# Designing a minibinder for a YkgJ family cysteine cluster protein

The target is a YkgJ family cysteine cluster protein from Spirochaetales, possibly just one domain of it. Its binding site is mostly loops, with some strand and helix.

Target sequence: MPAVSKPFYANGLLFSCTRCSECCRIDPGFVFLRKKDTEILVSALKMKYTEFVETYCRWVPGFDGTEQLSLKEKANYDCIFWDRGCSVYESRPLQCRTFPFWPSMLESAKYWKSMSCPGMGKGALHTRGEIELFLAQQRAEPVIERIAVKKPGEI

Starting binder, 93 residues: GRRLLRELFRYLREAAEKAGLKIGRMGLSPEIFDEESWSPRDAVLLAEQLDDIAKVVERRDPELGRKLQRLAEKKEELFEEIAEEYRRRRRRQ

Co-folded model of the target and the binder:
Amino acid sequence: MPAVSKPFYANGLLFSCTRCSECCRIDPGFVFLRKKDTEILVSALKMKYTEFVETYCRWVPGFDGTEQLSLKEKANYDCIFWDRGCSVYESRPLQCRTFPFWPSMLESAKYWKSMSCPGMGKGALHTRGEIELFLAQQRAEPVIERIAVKKPGEI
Amino acid sequence: GRRLLRELFRYLREAAEKAGLKIGRMGLSPEIFDEESWSPRDAVLLAEQLDDIAKVVERRDPELGRKLQRLAEKKEELFEEIAEEYRRRRRRQ
């Protein structure tokens, strides 16, 4: 029987979204998109993919000459879909649907507790198995990337 | 040099602690604040947002916001430090 270190979430974690909207509103950031996210959103918004990207997205410089696709923000740094609530809540990207169960937040109890979301520590029990499914889904659906455009006027 | 990168991580830690900046909730790794284990990818993302971060922080802590603004004015040098560190790490692999 191989010994494997147990994660701090081995007995599960409590979380339920209270719709406080802090993850949509508080500070500058990114909502990175996967292929399936765009498929769901263009279907829900009844748009073509290219129109969706032009209207709602921005390309963010990434590592080693790539760019990653993210939603835009409004001038006040609210998510572009924030309008008295998330206007696409039922079609939220995987990043938003899996919050707060992100690889970075699940590395230790310290990182987990650094989240100030009011839904942390209460609500539904998410078992270790459920948490690991969230993590596996995020690994299986990579963020949309492209080779970085060297000229600022491509769009 | 890594002088600008050290300043970046220091100011961002202060902004999180003193001005309530919520970097970890927006998909950035909390490890970006650790000068010994930071990711070049996360550093690039953070540098790209530095102007916006500085504006948000300045409303909450004007002195710290101005420090971040001055760092944002050196963004090209900061990118060069990140690129140099990335190349250094590749030569060791």
């Amino acid at each position: 029987m191989p010994a494997v270190s147990k994660p701090f979430y081995a007995n599960g974690l409590l979380f339920s979204c209270t719709r406080c909207s802090e993850c949509c509103r508080i500070d500058p950031g990114f909502v990175f998109l996967r292929k399936k996210d765009t498929e769901i959103l263009v279907s829900a918004l009844k748009m073509k993919y290219t129109e969706f990207v032009e209207t709602y997205c921005r390309w963010v410089p990434g590592f080693d000459g790539t760019e990653q696709l993210s939603l835009k923000e409004k001038a006040n740094y609210d998510c572009i879909f924030w309008d008295r609530g998330c206007s696409v809540y039922e079609s939220r990207p995987l990043q938003c649907r899996t919050f707060p169960f992100w690889p970075s937040m699940l590395e230790s109890a310290k990182y987990w507790k650094s989240m100030s979301c009011p839904g942390m520590g209460k609500g539904a029990l998410h078992t270790r198995g459920e948490i690991e499914l969230f993590l596996a889904q995020q690994r299986a659906e990579p963020v949309i990337e492209r080779i970085a455009v060297k000229k600022p006027g491509e769009i | 040099g890594r002088r600008l990168l050290r300043e970046l991580f220091r100011y961002l830690r202060e902004a999180a602690e003193k001005a309530g900046l919520k970097i970890g909730r927006m998909g950035l790794s909390p490890e970006i604040f650790d000068e010994e284990s930071w990711s070049p990818r996360d550093a690039v993302l953070l540098a790209e947002q530095l102007d916006d971060i500085a504006k948000v922080v300045e409303r909450r802590d004007p002195e710290l916001g101005r420090k971040l603004q001055r760092l944002a004015e050196k963004k090209e040098e900061l990118f060069e430090e990140i690129a140099e560190e990335y190349r250094r790490r590749r030569r060791r692999q």

A binder loop lies along the target's Glu22 to Gly29 stretch and reaches Met105 and Tyr111. The binder's second helix crosses target Pro28, Phe30, Phe32, Pro61, Phe63 and Tyr77, and its third helix also touches Phe63. All structures and binding effects here are computed, and would take experiments to confirm.

## 1. Val44Trp

Under Val44Trp, interaction with the target is predicted to be favoured. Val44, in the second helix, only grazes target Pro61 and Gly62. Tryptophan packs against Gly62 and Phe63 and hydrogen-bonds to the Pro61 backbone. Its broad ring and NH probably suit this loop, outweighing a lost contact between binder Met26 and target Pro28. The change enters the working design.

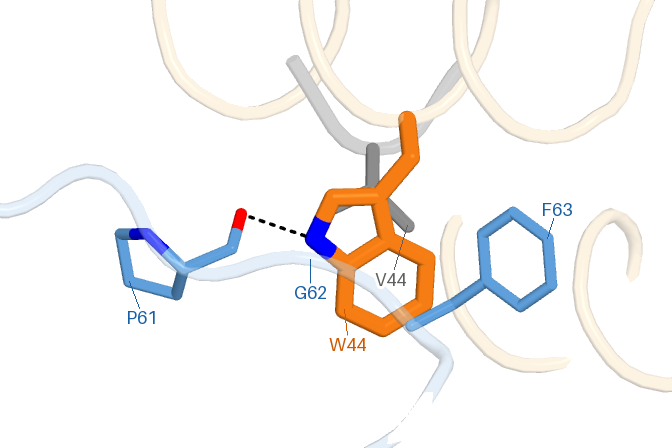
Val44Trp beside Pro61, Gly62 and Phe63, with the old side chain gray, the new one orange and target residues blue. Here and below, any dashes link polar atoms that lie close in one sampled model; the discussion ignores those that don't recur across predictions.

## 2. Arg25Asp/Tyr86Phe

Carrying Arg25Asp/Tyr86Phe, the binder is expected to bind far more weakly than the working design. Loop residue Arg25 rests on target Cys23, and Tyr86, in the third helix, on Phe63. The variant cannot be placed reliably. Aspartate near the target's acidic Glu22 and Asp27 may be repelled, but the lost tyrosine hydroxyl could also matter. Neither change is kept.

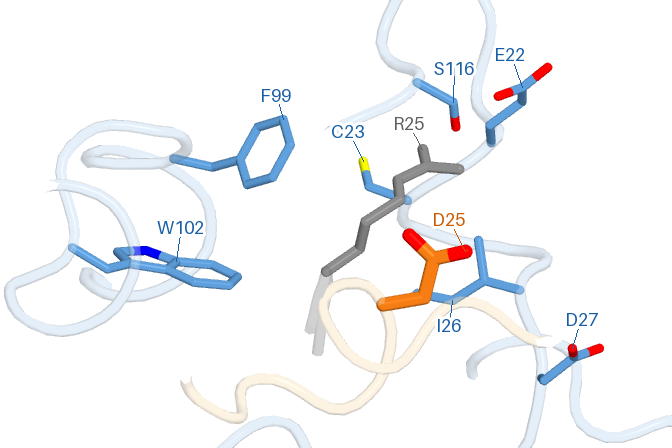
Arg25Asp laid onto the earlier pose, near target residues including Glu22, Cys23 and Asp27.

## 3. Gln49Asp

With Gln49Asp, the modelled interaction is much weaker than the working design's. Gln49, in the second helix, lies against target Pro28, Gly29 and Phe30, while the aspartate variant finds no convincing binding position. A shorter, charged side chain plausibly fits this uncharged patch poorly. Glutamine stays.

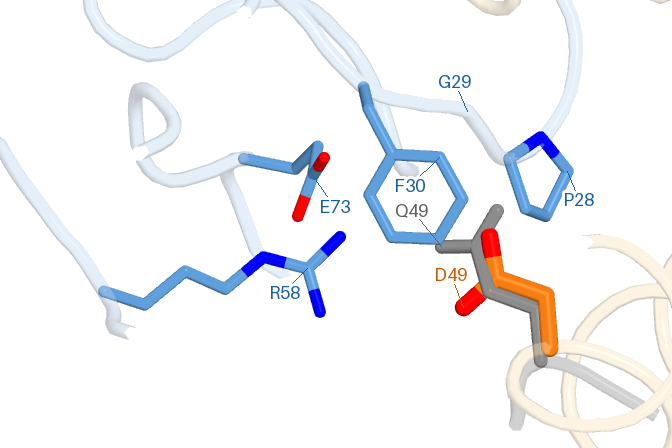
Gln49Asp with target Pro28, Gly29, Phe30, Arg58 and Glu73.

## 4. Trp44Phe/Gln49Trp

Under Trp44Phe/Gln49Trp, predicted binding is strongly disfavoured, and the binder's placement is again uncertain. Phenylalanine cannot donate Trp44's hydrogen bond to target Pro61, and tryptophan at 49 may crowd target Pro28 to Phe30. Either could be responsible, and both are dropped.

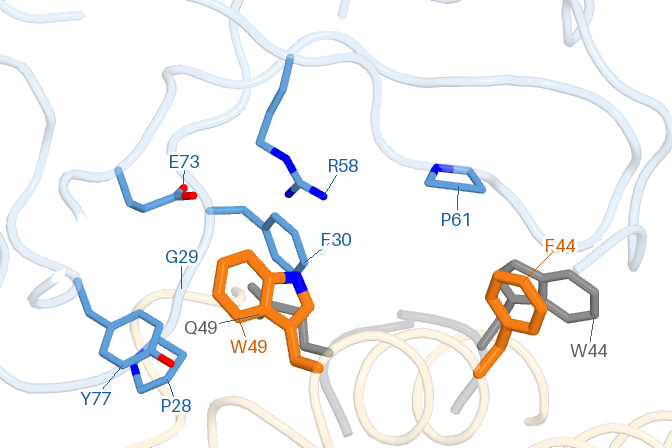
Trp44Phe/Gln49Trp among target residues including Pro28, Phe30 and Pro61.

## 5. Leu28Ala/Glu31Ala

Carrying Leu28Ala/Glu31Ala, the binder is predicted to bind more strongly than the working design. In the binder loop, Leu28 only brushes target Ser104 and Met105, and Glu31 sits near the like-charged Glu107. Ala28 makes no lasting contact, while Ala31 packs on target Tyr111.

Binder Arg25 gains a hydrogen bond to the target's Cys23 backbone and binder Asp34 a salt bridge to Lys110, though binder Gln49 stops packing on Gly29. Relief of charge repulsion is a reasonable explanation, but neither change is tested alone. Both are carried forward.

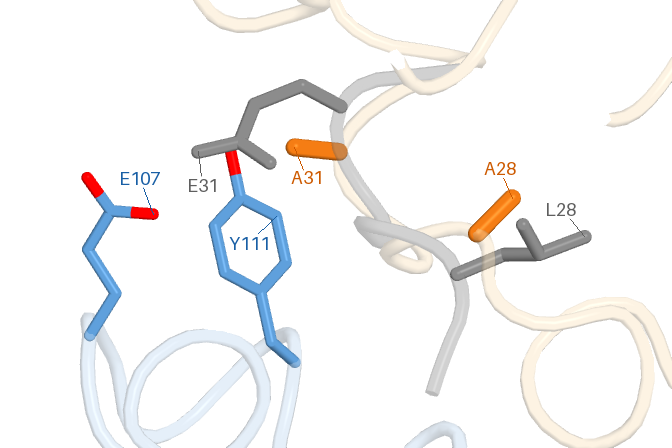
Leu28Ala/Glu31Ala with target Glu107 and Tyr111.

## 6. Gln49Asn

With Gln49Asn, the computed interaction falls far below the working design's. Glutamine packs on target Phe30, and asparagine on both Phe30 and Pro28, so the contacts don't explain the drop. Since the amide remains, its shorter reach may be the problem. The change is discarded.

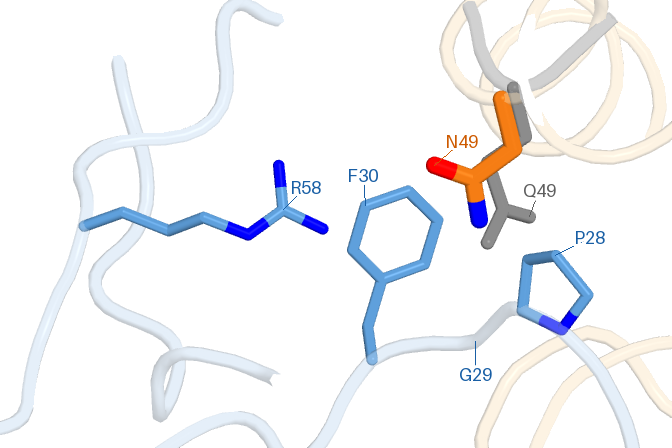
Gln49Asn with target Pro28, Gly29, Phe30 and Arg58.

## 7. Gly24Leu/Asp52Trp

Under Gly24Leu/Asp52Trp, binding is expected to be heavily disfavoured. Loop position 24 stays in marginal contact near target Trp102. In the second helix, Asp52 packs on target Pro28 and Tyr77 and hydrogen-bonds to Tyr77. Tryptophan keeps the packing and reaches Glu73, but loses that bond.

Binder Met26 and Lys55 also gain packing, on target Phe30 and Tyr77 respectively. The missing bond or the loss of glycine's flexibility may outweigh these additions. Neither change stays.

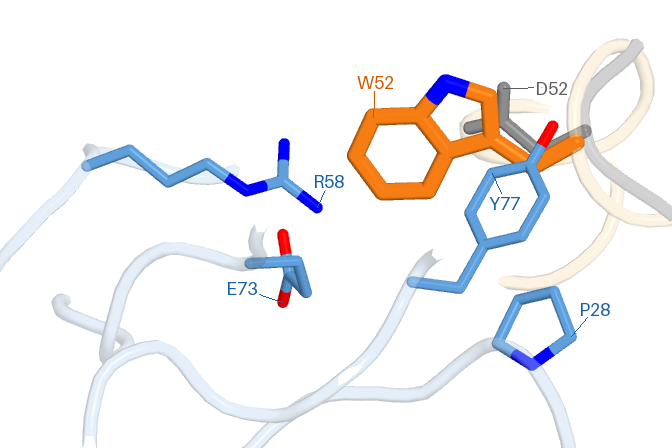
Asp52Trp with target Pro28, Arg58, Glu73 and Tyr77.

## 8. Leu45Val

Carrying Leu45Val, the binder is predicted to be much weaker than the working design. Leu45, in the second helix, spans target Phe30 and Phe32, whereas valine reaches only Phe30. The shorter side chain likely underfills this aromatic patch, and a new contact between binder Ser29 and target Ser104 doesn't compensate. Leucine remains.

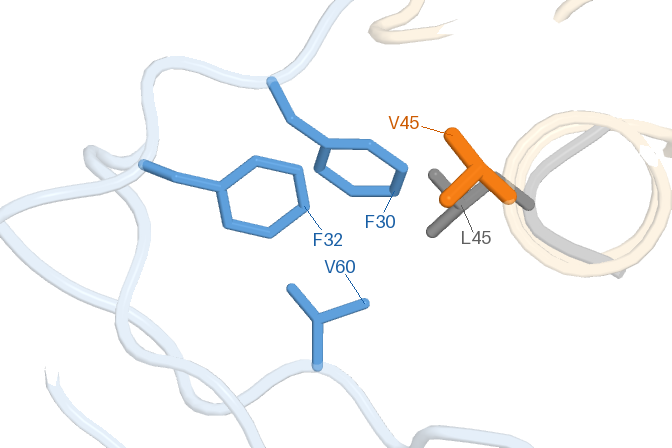
Leu45Val with target Phe30, Phe32 and Val60.

## 9. Pro40Asn

With Pro40Asn, the modelled interaction is weaker than the working design's. Both side chains, early in the second helix, pack on target Phe63, and binder Arg25 even gains contact with target Val31. The contacts leave the decline unexplained, and proline stays.

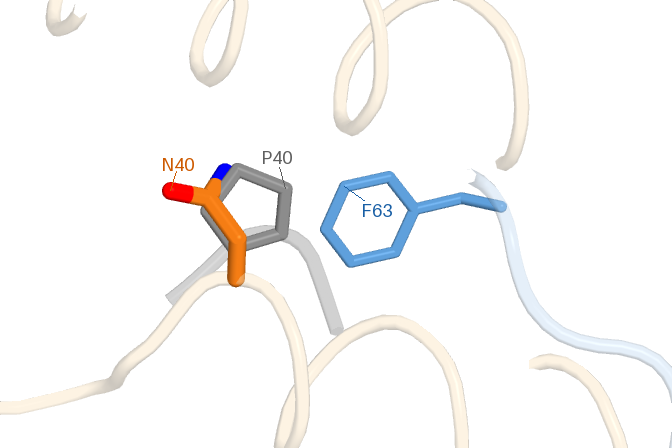
Pro40Asn beside target Phe63.

## 10. Ala83Ile

Under Ala83Ile, predicted binding is essentially unaffected. Neither residue at this third-helix position makes steady contact with the target, so the added bulk seems to have nothing to grip. The salt bridge from binder Asp34 to target Lys110 disappears without evident cost. The change is not adopted.

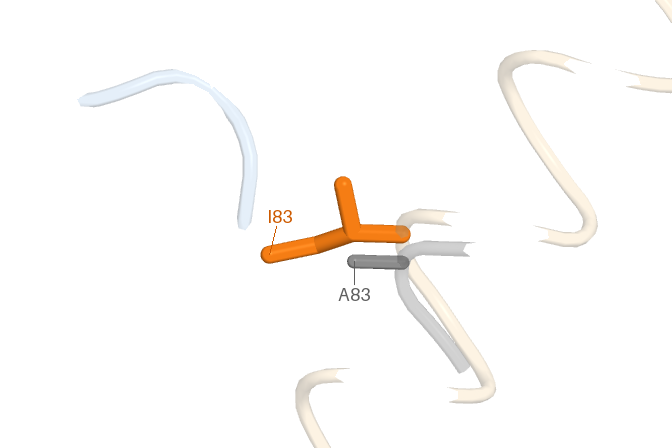
Ala83Ile, with no target residue close enough to draw.

## 11. Glu48Val

Carrying Glu48Val, the binder is expected to be stronger than the working design. Glutamate and valine both pack on target Pro61 from the second helix. The contact is the same, so the gain may come from placing a nonpolar side chain, rather than a charge, against the proline ring. Val48 joins the working design.

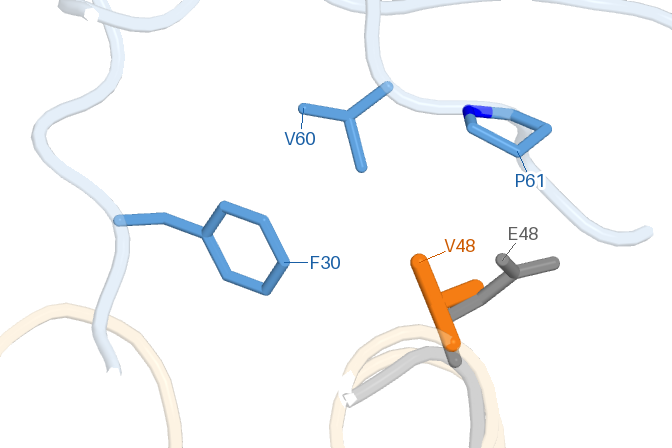
Glu48Val with target Phe30, Val60 and Pro61.

## 12. Ile53Ala/Tyr86Glu

With Ile53Ala/Tyr86Glu, the computed interaction is weaker than the working design's. Position 53, in the second helix, still only skims target Pro28, and Glu86 touches Phe63 as tyrosine does. However, the binder shifts: its Lys22 and Met26 gain contacts, while its Ala31 and Asp34 lose target Tyr111 and Lys110.

Glutamate may suit the phenyl ring poorly, or alanine may loosen the binder's own packing. Both changes are dropped.

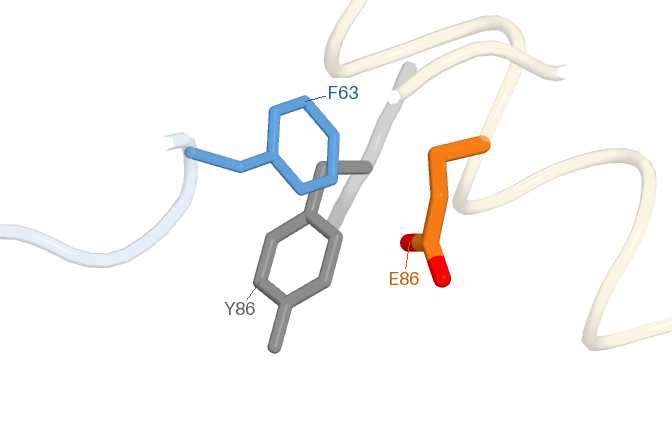
Tyr86Glu beside target Phe63.

## 13. Gln49Tyr

Under Gln49Tyr, binding is predicted to be disfavoured. In the current working design, Gln49 packs on target Phe30 and hydrogen-bonds to the Gly29 backbone. Tyrosine keeps both, adds packing on Pro28 and Gly29, and hydrogen-bonds to Glu73. Binder Arg25 also gains contact with Gly29.

Binder Val48, though, loses target Pro61, suggesting that the ring's bulk disturbs the helix's fit. Glutamine is retained.

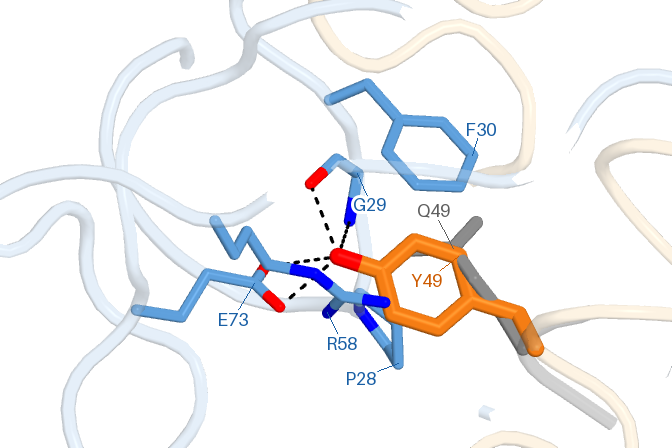
Gln49Tyr with target Pro28, Gly29, Phe30, Arg58 and Glu73.

## 14. Lys55Val

Carrying Lys55Val, the binder is expected to be about as strong as the working design. Either side chain makes only glancing contact with target Tyr77, so this second-helix position appears peripheral. Lysine stays.

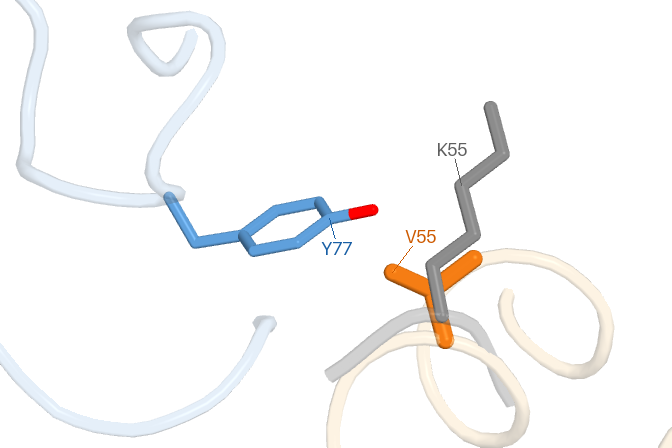
Lys55Val beside target Tyr77.

## 15. Ala28Val/Pro40Glu

With Ala28Val/Pro40Glu, the modelled interaction roughly matches the working design's. Position 28 remains at the fringe of target Met105. Pro40 now only grazes target Phe63, and glutamate makes no steady contact, while binder Phe79 picks up target Ile155. Both changed positions seem marginal here, although opposing effects could cancel. Neither change is kept.

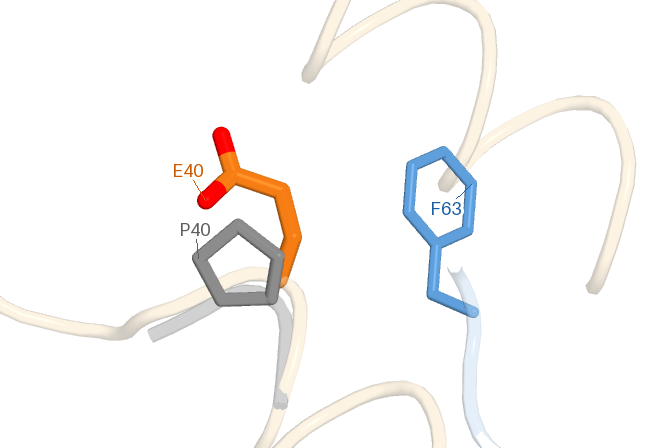
Pro40Glu near target Phe63.

## What this target wants

The best design is number 11, combining Leu28Ala/Glu31Ala/Val44Trp/Glu48Val. Its predicted binding is far better than the starting binder's, with a confidently modelled interface.

Final sequence: GRRLLRELFRYLREAAEKAGLKIGRMGASPAIFDEESWSPRDAWLLAVQLDDIAKVVERRDPELGRKLQRLAEKKEELFEEIAEEYRRRRRRQ

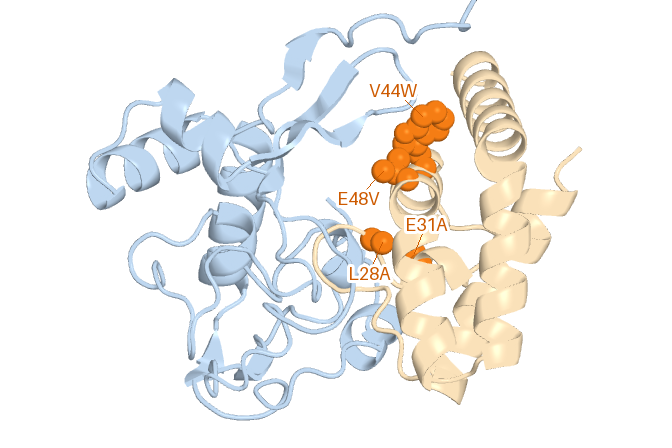
The final complex, target pale blue and binder pale orange, with side chains that differ from the start as orange spheres.

The predictions favour a closely fitted second helix. They prefer Trp44 against target Pro61 to Phe63, leucine's reach at 45 across Phe30 and Phe32, and nonpolar Val48 on Pro61. Position 49 appears to need a medium-length, neutral hydrogen-bonding side chain, as glutamine provides for target Gly29.

Other modelled contacts look worth preserving, though none is tested alone. Binder Asp52 hydrogen-bonds to target Tyr77, Arg41 to Gln68, and Arg25 to the backbone around Cys23 to Asp27. Binder Lys22 and Arg60 pair with target Glu22 and Asp27, while Tyr86 covers Phe63. The loop does well with alanines at 28 and 31, the latter against target Tyr111.

The predictions argue against shortening Leu45, shortening or enlarging Gln49, and asparagine at 40. More tentatively, they disfavour acidic residues at 25 and 31, near the target's own acids, and bulk at 52. The changes tried at 55 and 83 offer little, and extra contacts alone do not ensure better predicted binding.